Designing a nanobody against a FeoA-like domain

A phenylalanine in a loop, next to a proline and a methionine, was the most distinctive residue of this site. The rest of the site consisted of strand residues and a helical face rich in leucine and isoleucine. The target was a ferrous iron transporter FeoA-like domain-containing protein from Bdellovibrionales, possibly one domain of it, and the binder was a nanobody. All structures and binding changes below were computational predictions rather than observations.

Target sequence: MESVENPDQTLADMPIGAVSQIQKLSGDMELNRRLREIGFYEGAIIKVQGRMPFHGPMVIELDSCSLALRLGEAQQLIVRRCP

Starting nanobody: EVQLVESGGGTVQPGGSLRLSCEVSGTNFSDSDLGWDRQAPGKQRELVATISSDGETYYADSVKGRFAISRDKDKNTVYLEMNNLKPEDTAVYYCDVIYLDSSLGLLFVSWGQGTQVTVSS

Modelled complex:
């Protein structure tokens, strides 16, 4: 077998510290365009740095950039946790 | 570019007090959410306190009643007053800002370089 892949999940389901690969941007076209402009595209590797309390935004690291994604936005990113 | 400069850290005995300051530049301070995080050696960084652009505050349970976050919009500065300090409060304290990049329409987070707080007997 060339690979054993973890299942696809939403980014919102990932725990703090998880490293994942973006599989699909399934949300709004405008949000997806903006995310792609900063490197959030299919195949990109991202890390969950933290989460604000009370369903607050998740802090997501890509390269040297830290983006705050609201829960609804994170639910629209399909990711696969890296082995 | 967004910059955050912390100050006010130091060494204090248990039961003592310190006031941390963080000057924020490169973004609209009044529209930003601000906070303080800390990281002790060998531990994960944890959120300590936040103050939203509307003035709403949040505190971690471990510091509630002892720490107070506030801000001065005229000085673009956020403060953390730390009272009744305990050895477990020893950490590097970082201020943070969540800000809108208006050209991208996305929220970003920036942190300062941190200031050391040491509580030792």
């Amino acid at each position: 077998m060339e690979s054993v892949e973890n299942p696809d999940q939403t980014l919102a389901d990932m725990p703090i510290g998880a490293v994942s690969q973006i599989q699909k941007l399934s949300g709004d076209m405008e949000l997806n365009r903006r995310l792609r402009e900063i490197g959030f595209y299919e195949g990109a590797i991202i890390k969950v740095q933290g989460r604000m309390p009370f369903h607050g935004p998740m802090v997501i690291e890509l390269d040297s950039c830290s983006l705050a994604l609201r829960l609804g936005e994170a639910q629209q990113l399909i990711v696969r946790r890296c082995p | 570019e967004v910059q955050l400069v912390e100050s006010g850290g130091g060494t204090v005995q248990p039961g003592g007090s310190l006031r941390l300051s963080c000057e924020v530049s490169g973004t609209n301070f009044s529209d930003s959410d601000l906070g303080w995080d800390r990281q002790a050696p060998g531990k994960q960084r944890e959120l300590v306190a936040t103050i939203s652009s509307d003035g709403e505050t949040y505190y971690a349970d471990s510091v509630k009643g002892r720490f107070a976050i506030s801000r001065d919009k005229d000085k673009n500065t956020v403060y953390l007053e730390m009272n009744n300090l305990k050895p477990e409060d020893t950490a590097v304290y970082y201020c943070d800002v969540i800000y809108l990049d208006s050209s991208l329409g996305l929220l970003f987070v920036s942190w300062g370089q941190g200031t050391q707080v040491t509580v030792s007997s």

Residues are numbered sequentially along each chain, not by an antibody scheme. In the starting model, the binder's CDR3 lay against the target's helix and strands and made backbone hydrogen bonds to them, while Tyr58 in CDR2 rested on target Pro53 and Phe54. Each mutant changed binder residues in the working design, the best so far, and was compared with it.

1. The changes were Gly105 to Thr and Phe108 to Tyr, both in CDR3. The glycine had only grazed target Arg34, while the phenylalanine lay against target Ile38, Cys65 and Leu67. The modelled interface deteriorated sharply, and the starting design was kept. The mutant could not be placed reliably on the target. Threonine may have restricted the loop, or the tyrosine hydroxyl may have suited its nonpolar surroundings poorly.

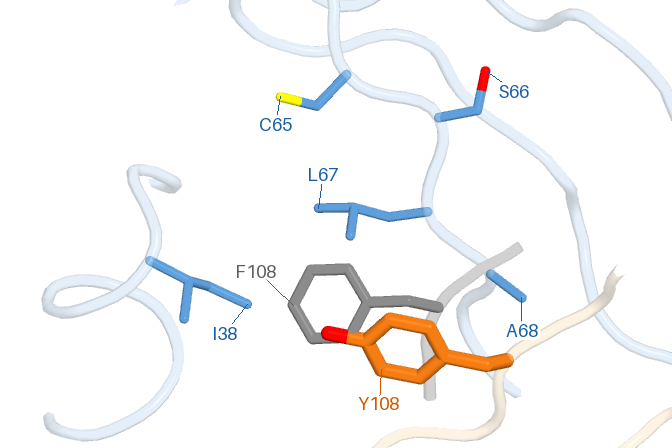
Phe108 to Tyr near target Ile38, Cys65 and Leu67, with the old side chain in gray, the new one in orange and target residues in blue. In every panel, a dashed line is a polar contact in that particular model; the text follows the consensus of the predictions, so the two can differ.

2. Next came Leu107 to Ile and Val109 to Arg in CDR3. Leu107 had touched target Ala68 and hydrogen-bonded to it, backbone to backbone; Val109 made the same kind of bond to target Ser66 and rested on target Val59. The pair underperformed in silico and was dropped. All these contacts survived, and binder Trp111 also reached target Gln49, so the contacts did not explain the loss. A charge beside nonpolar Val59 was one possible cost.

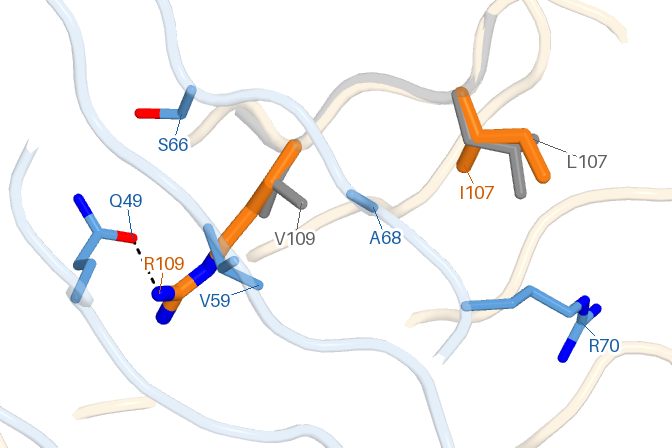
Leu107 to Ile and Val109 to Arg, with target Val59, Ser66 and Ala68.

3. Phe108 to Tyr was combined with Val109 to Ala, altering the side chains that met target Ile38, Cys65, Leu67 and Val59. This mutant scored below the working design. Tyr108 no longer reached Ile38, and neither did binder Leu104, although Ala109 kept its contacts. Smaller shifts occurred elsewhere, but looser packing against the helix was a plausible cause.

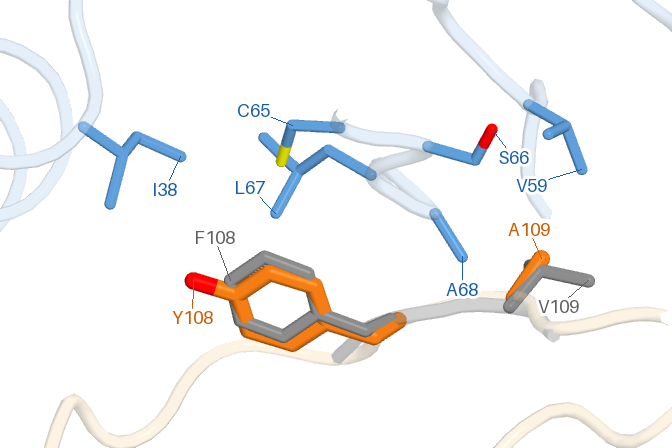
Phe108 to Tyr and Val109 to Ala, with target Ile38, Val59, Cys65 and Leu67.

4. Tyr58 to Trp in CDR2 accompanied Leu107 to Ser in CDR3. The tyrosine had rested on target Pro53 and Phe54, and the leucine on target Ala68. The calculation favored this mutant, which became the working design. Trp58 met the same loop residues, and Ser107 kept the backbone bond to Ala68 while giving up the packing. The broader indole may have covered the proline and phenyl rings better, though either change could have supplied the gain.

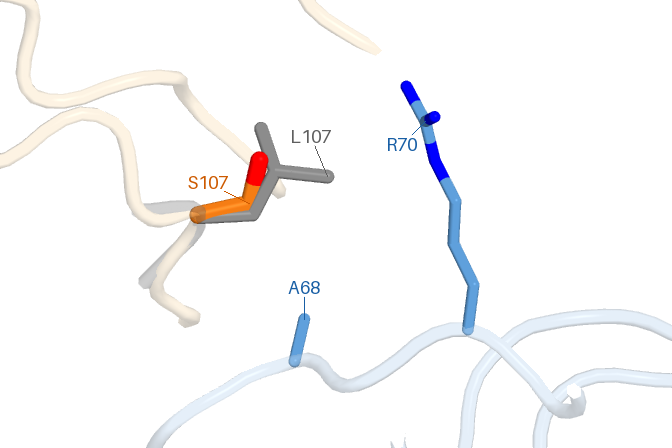
Leu107 to Ser beside target Ala68 and Arg70.

5. Glu56 to Arg and Thr57 to Ile changed two CDR2 residues that had no consistent contact with the target. The modelled interface improved, and both were carried forward. Arg56 now lay against target Phe54 and Ile57 brushed it, while binder Leu104 lost contact with target Ile38. Arginine's flat, positive end suits an aromatic face better than a carboxylate does, which may have contributed.

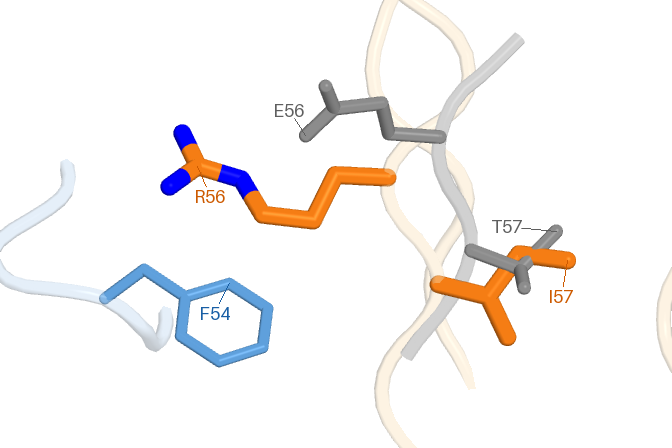
Glu56 to Arg and Thr57 to Ile near target Phe54.

6. Ser52 to Thr added a methyl group to another CDR2 residue with no lasting target contact. It was predicted to be helpful and joined the working design. Thr52 packed against target Phe54. Because this change was made alone, the gain belonged to it, probably because the methyl supplied nonpolar surface beside the ring.

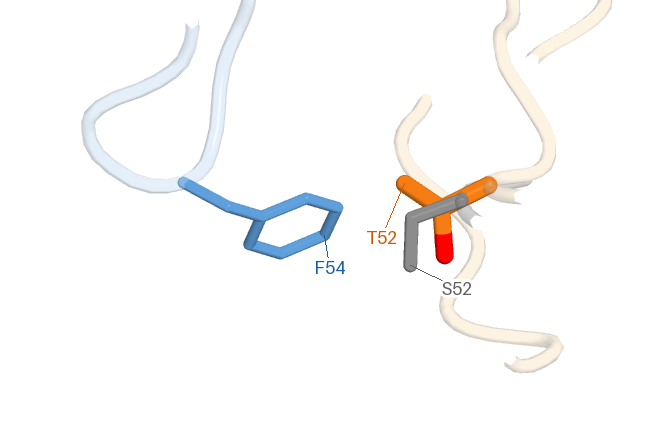
Ser52 to Thr beside target Phe54.

7. In CDR3, Leu106 to Trp was paired with Ser107 to Val. The leucine had sat among target Arg34, Ile38 and Leu67, and the serine made only its backbone bond to target Ala68. The mutant was disfavored by the calculation and set aside. Trp106 additionally reached target Leu35 and Leu69, Val107 packed on Ala68, and binder Gly105 gained a backbone hydrogen bond to Arg34. However, binder Phe108 lost target Cys65, so the bulkier residues may have displaced their neighbor.

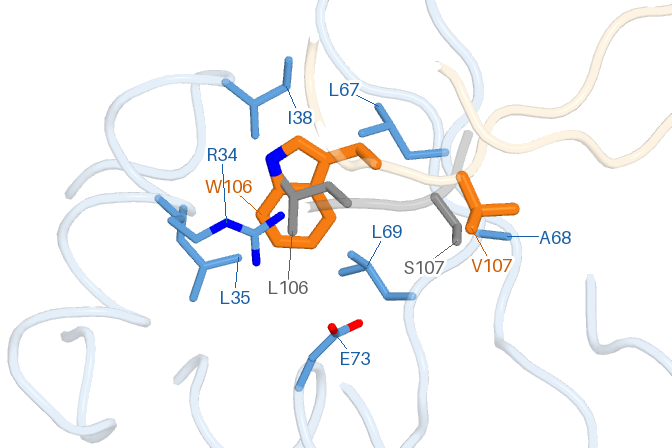
Leu106 to Trp and Ser107 to Val, with target Arg34, Leu35, Ile38, Leu67, Ala68 and Leu69.

8. Leu106 to Pro and Val109 to Ile replaced the residue facing target Arg34, Ile38 and Leu67 and the one resting on target Val59. The result scored far below the working design. Pro106 left Arg34 and gained target Leu35, Phe40 and Leu69, while Ile109 spread along the strand. Binder Asp101 and Ser103 formed backbone hydrogen bonds to target Arg70. The shifts suggested a rearranged loop, perhaps strained by proline's rigid backbone, so extra contacts need not have meant a better fit.

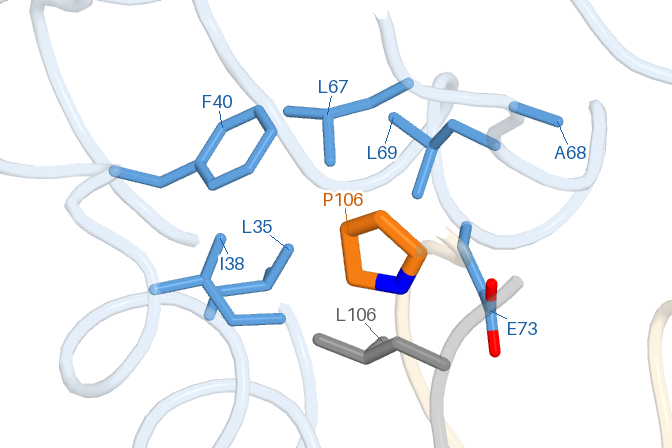
Leu106 to Pro among target Leu35, Ile38, Phe40, Leu67 and Leu69.

9. Arg56 to His changed a CDR2 residue that lay against target Phe54. It was predicted to be harmful, and arginine stayed. His56 made no stable target contact; binder Thr52 also lost Phe54, and binder Thr50 lost target Pro53. Arginine's reach and charge, which glutamate and histidine did not offer together, probably helped hold CDR2 against the target loop.

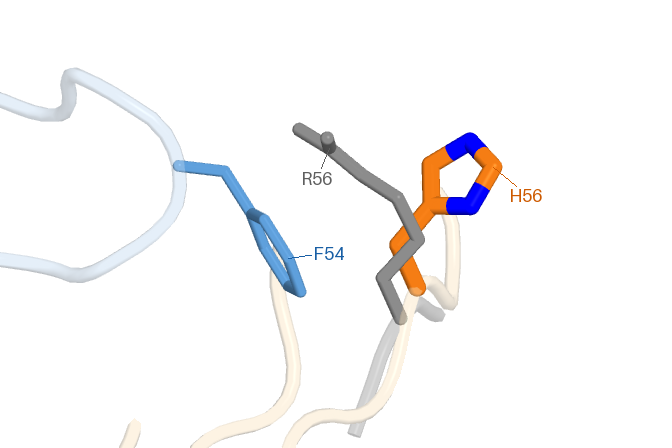
Arg56 to His near target Phe54.

10. Ile57 to Gly came with Ser107 to Lys. The isoleucine had only brushed target Phe54, and the serine was bonded through its backbone to target Ala68. The modelled interface deteriorated, so neither was kept. Both positions retained their contacts, but binder Thr52 slipped off Phe54. Glycine may have loosened CDR2, or lysine may have been repelled by nearby target Arg70.

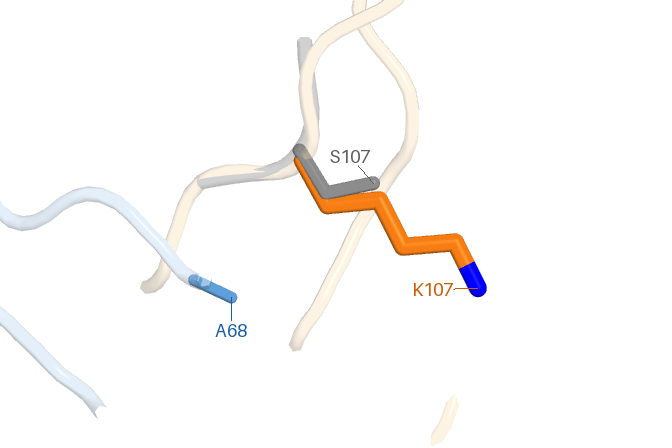
Ser107 to Lys beside target Ala68.

11. Thr50 to Val altered a CDR2 residue touching target Pro53, and Ser107 to Tyr altered the backbone partner of target Ala68. The pair was predicted to be harmless but brought no clear gain, and the working design stood. Val50 also reached target Met52, while Tyr107 made only the backbone bond. Position 107 evidently had room for a large ring.

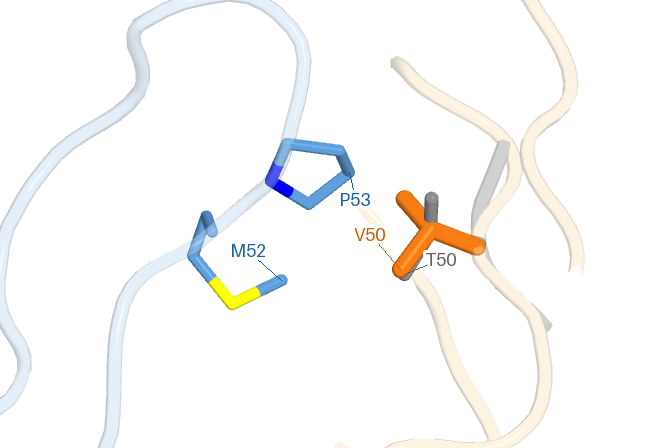
Thr50 to Val with target Met52 and Pro53.

12. Ile57 to His was tested alone, at a position that just grazed target Phe54. The mutant scored level with the working design and was not adopted. Histidine made the same marginal contact. This suggested that isoleucine itself mattered little, and that Arg56 had supplied most of the gain in mutant 5.

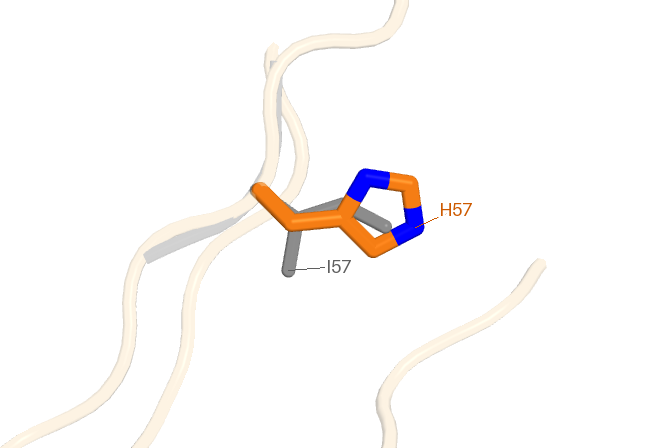
Ile57 to His, with no target residue close enough to be drawn.

13. Phe108 to Tyr and Val109 to Ser changed the CDR3 side chains lying on target Ile38, Cys65, Leu67 and Val59. The calculation strongly disfavored the pair, and it was discarded. No dependable bound arrangement emerged. Adjacent hydroxyl groups on a largely nonpolar surface may have been costly to bury, though this could not be checked against contacts.

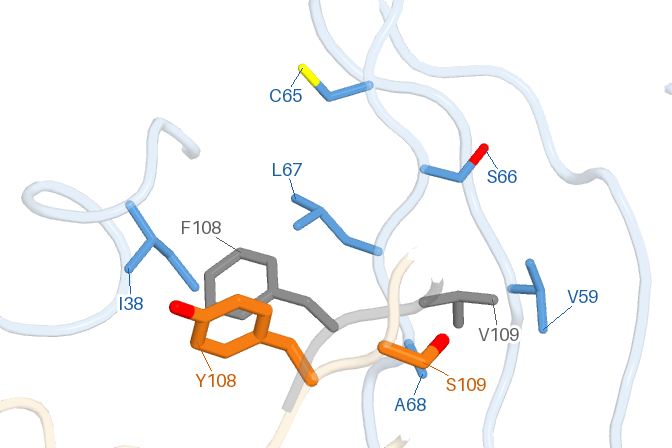
Phe108 to Tyr and Val109 to Ser, with target Ile38, Val59, Cys65 and Leu67.

14. Thr50 to Pro was joined by Leu106 to Phe. The threonine had touched target Pro53, and the leucine target Arg34, Ile38 and Leu67. In silico the mutant performed about as well as the working design, which was retained. Pro50 added target Met52, Phe106 added target Leu31, Leu35, Leu69 and Glu73, and binder Gly105 hydrogen-bonded to Arg34. Binder Phe108 lost Ile38, however. As with tryptophan, a ring at 106 seemed to gain contacts at its neighbor's expense.

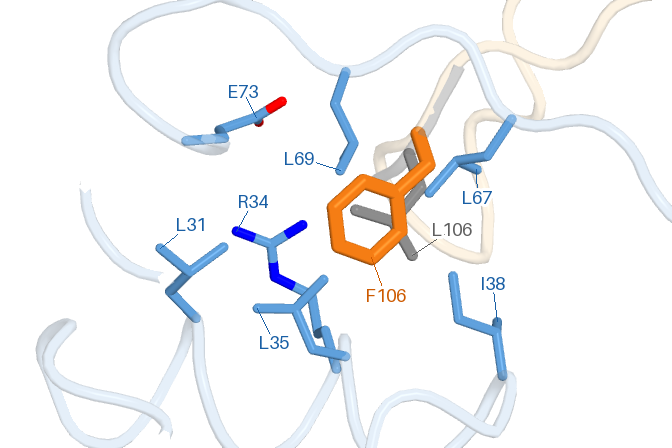
Leu106 to Phe among target Leu31, Arg34, Leu35, Ile38, Leu67, Leu69 and Glu73.

15. Trp58 to Tyr and Ser107 to Leu restored two starting residues. The tryptophan had covered target Pro53 and Phe54, and the serine had bonded to the backbone of target Ala68. The reversal underperformed in silico and was rejected. Tyr58 touched the same loop residues, and Leu107 packed on Ala68 and target Arg70. This agreed with mutant 4, but again did not separate the two positions.

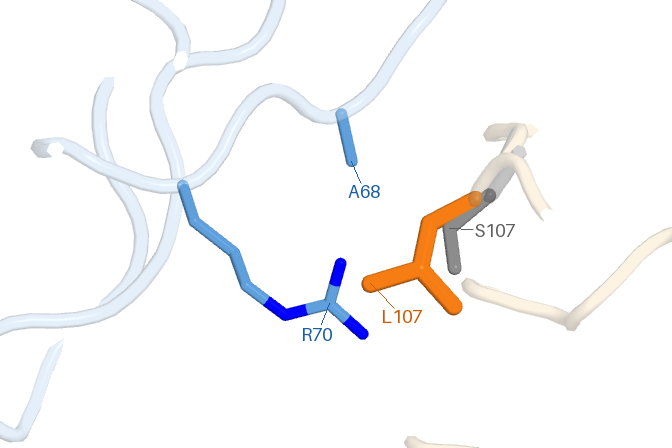
Ser107 to Leu with target Ala68 and Arg70.

16. Phe108 to Tyr was paired with Val109 to Leu, where the old side chains met target Ile38, Cys65, Leu67 and Val59. The mutant scored below the working design and was not kept. Both new residues preserved the old contacts, and binder Ile98 gained target Ala68, so the contacts offered no explanation. Every mutant containing Tyr108 had fared worse, which cast suspicion on its hydroxyl, although it was never tested alone.

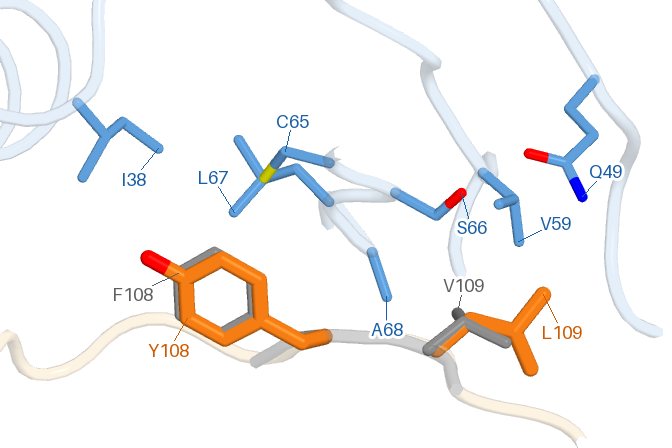
Phe108 to Tyr and Val109 to Leu, with target Ile38, Val59, Cys65 and Leu67.

The best design overall was mutant 6, carrying Ser52 to Thr, Glu56 to Arg, Thr57 to Ile, Tyr58 to Trp and Leu107 to Ser. It scored far above the starting design, and its interface was predicted with confidence.

Final nanobody: EVQLVESGGGTVQPGGSLRLSCEVSGTNFSDSDLGWDRQAPGKQRELVATITSDGRIWYADSVKGRFAISRDKDKNTVYLEMNNLKPEDTAVYYCDVIYLDSSLGLSFVSWGQGTQVTVSS

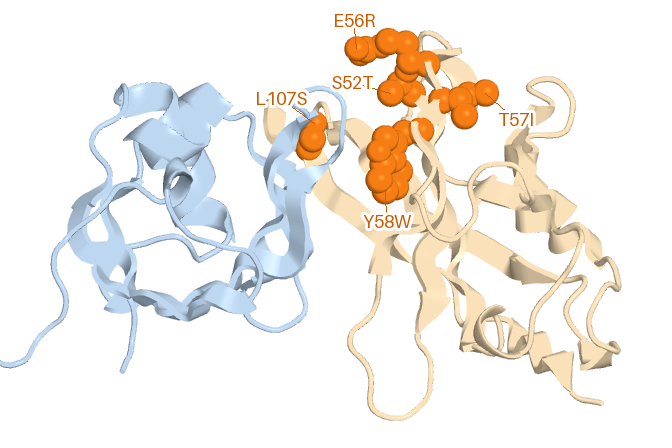
The whole final complex, with the target in pale blue, the binder in pale orange and the side chains that differ from the start as orange spheres.

The predictions favored a binder that held two patches. Around target Met52, Pro53 and Phe54, they preferred a small methyl-bearing residue at binder position 52, long and positive arginine at 56, and a broad aromatic at 58, though tryptophan's benefit was seen only together with Ser107. Binder Leu47, Thr50 and Ile98 completed this patch, and position 57 accepted either isoleucine or histidine.

On the target's helix and strands, the predictions favored keeping nonpolar Leu106, Phe108 and Val109 against target Ile38, Leu67 and Val59, along with the backbone bonds from binder 107 and 109 to target Ala68 and Ser66. Serine sufficed at 107, and larger residues at 106 brought no predicted gain. Judging from paired changes, the things to avoid were tyrosine at 108, proline or tryptophan at 106, and departures from valine at 109. The one isolated predicted loss came from replacing Arg56 with histidine.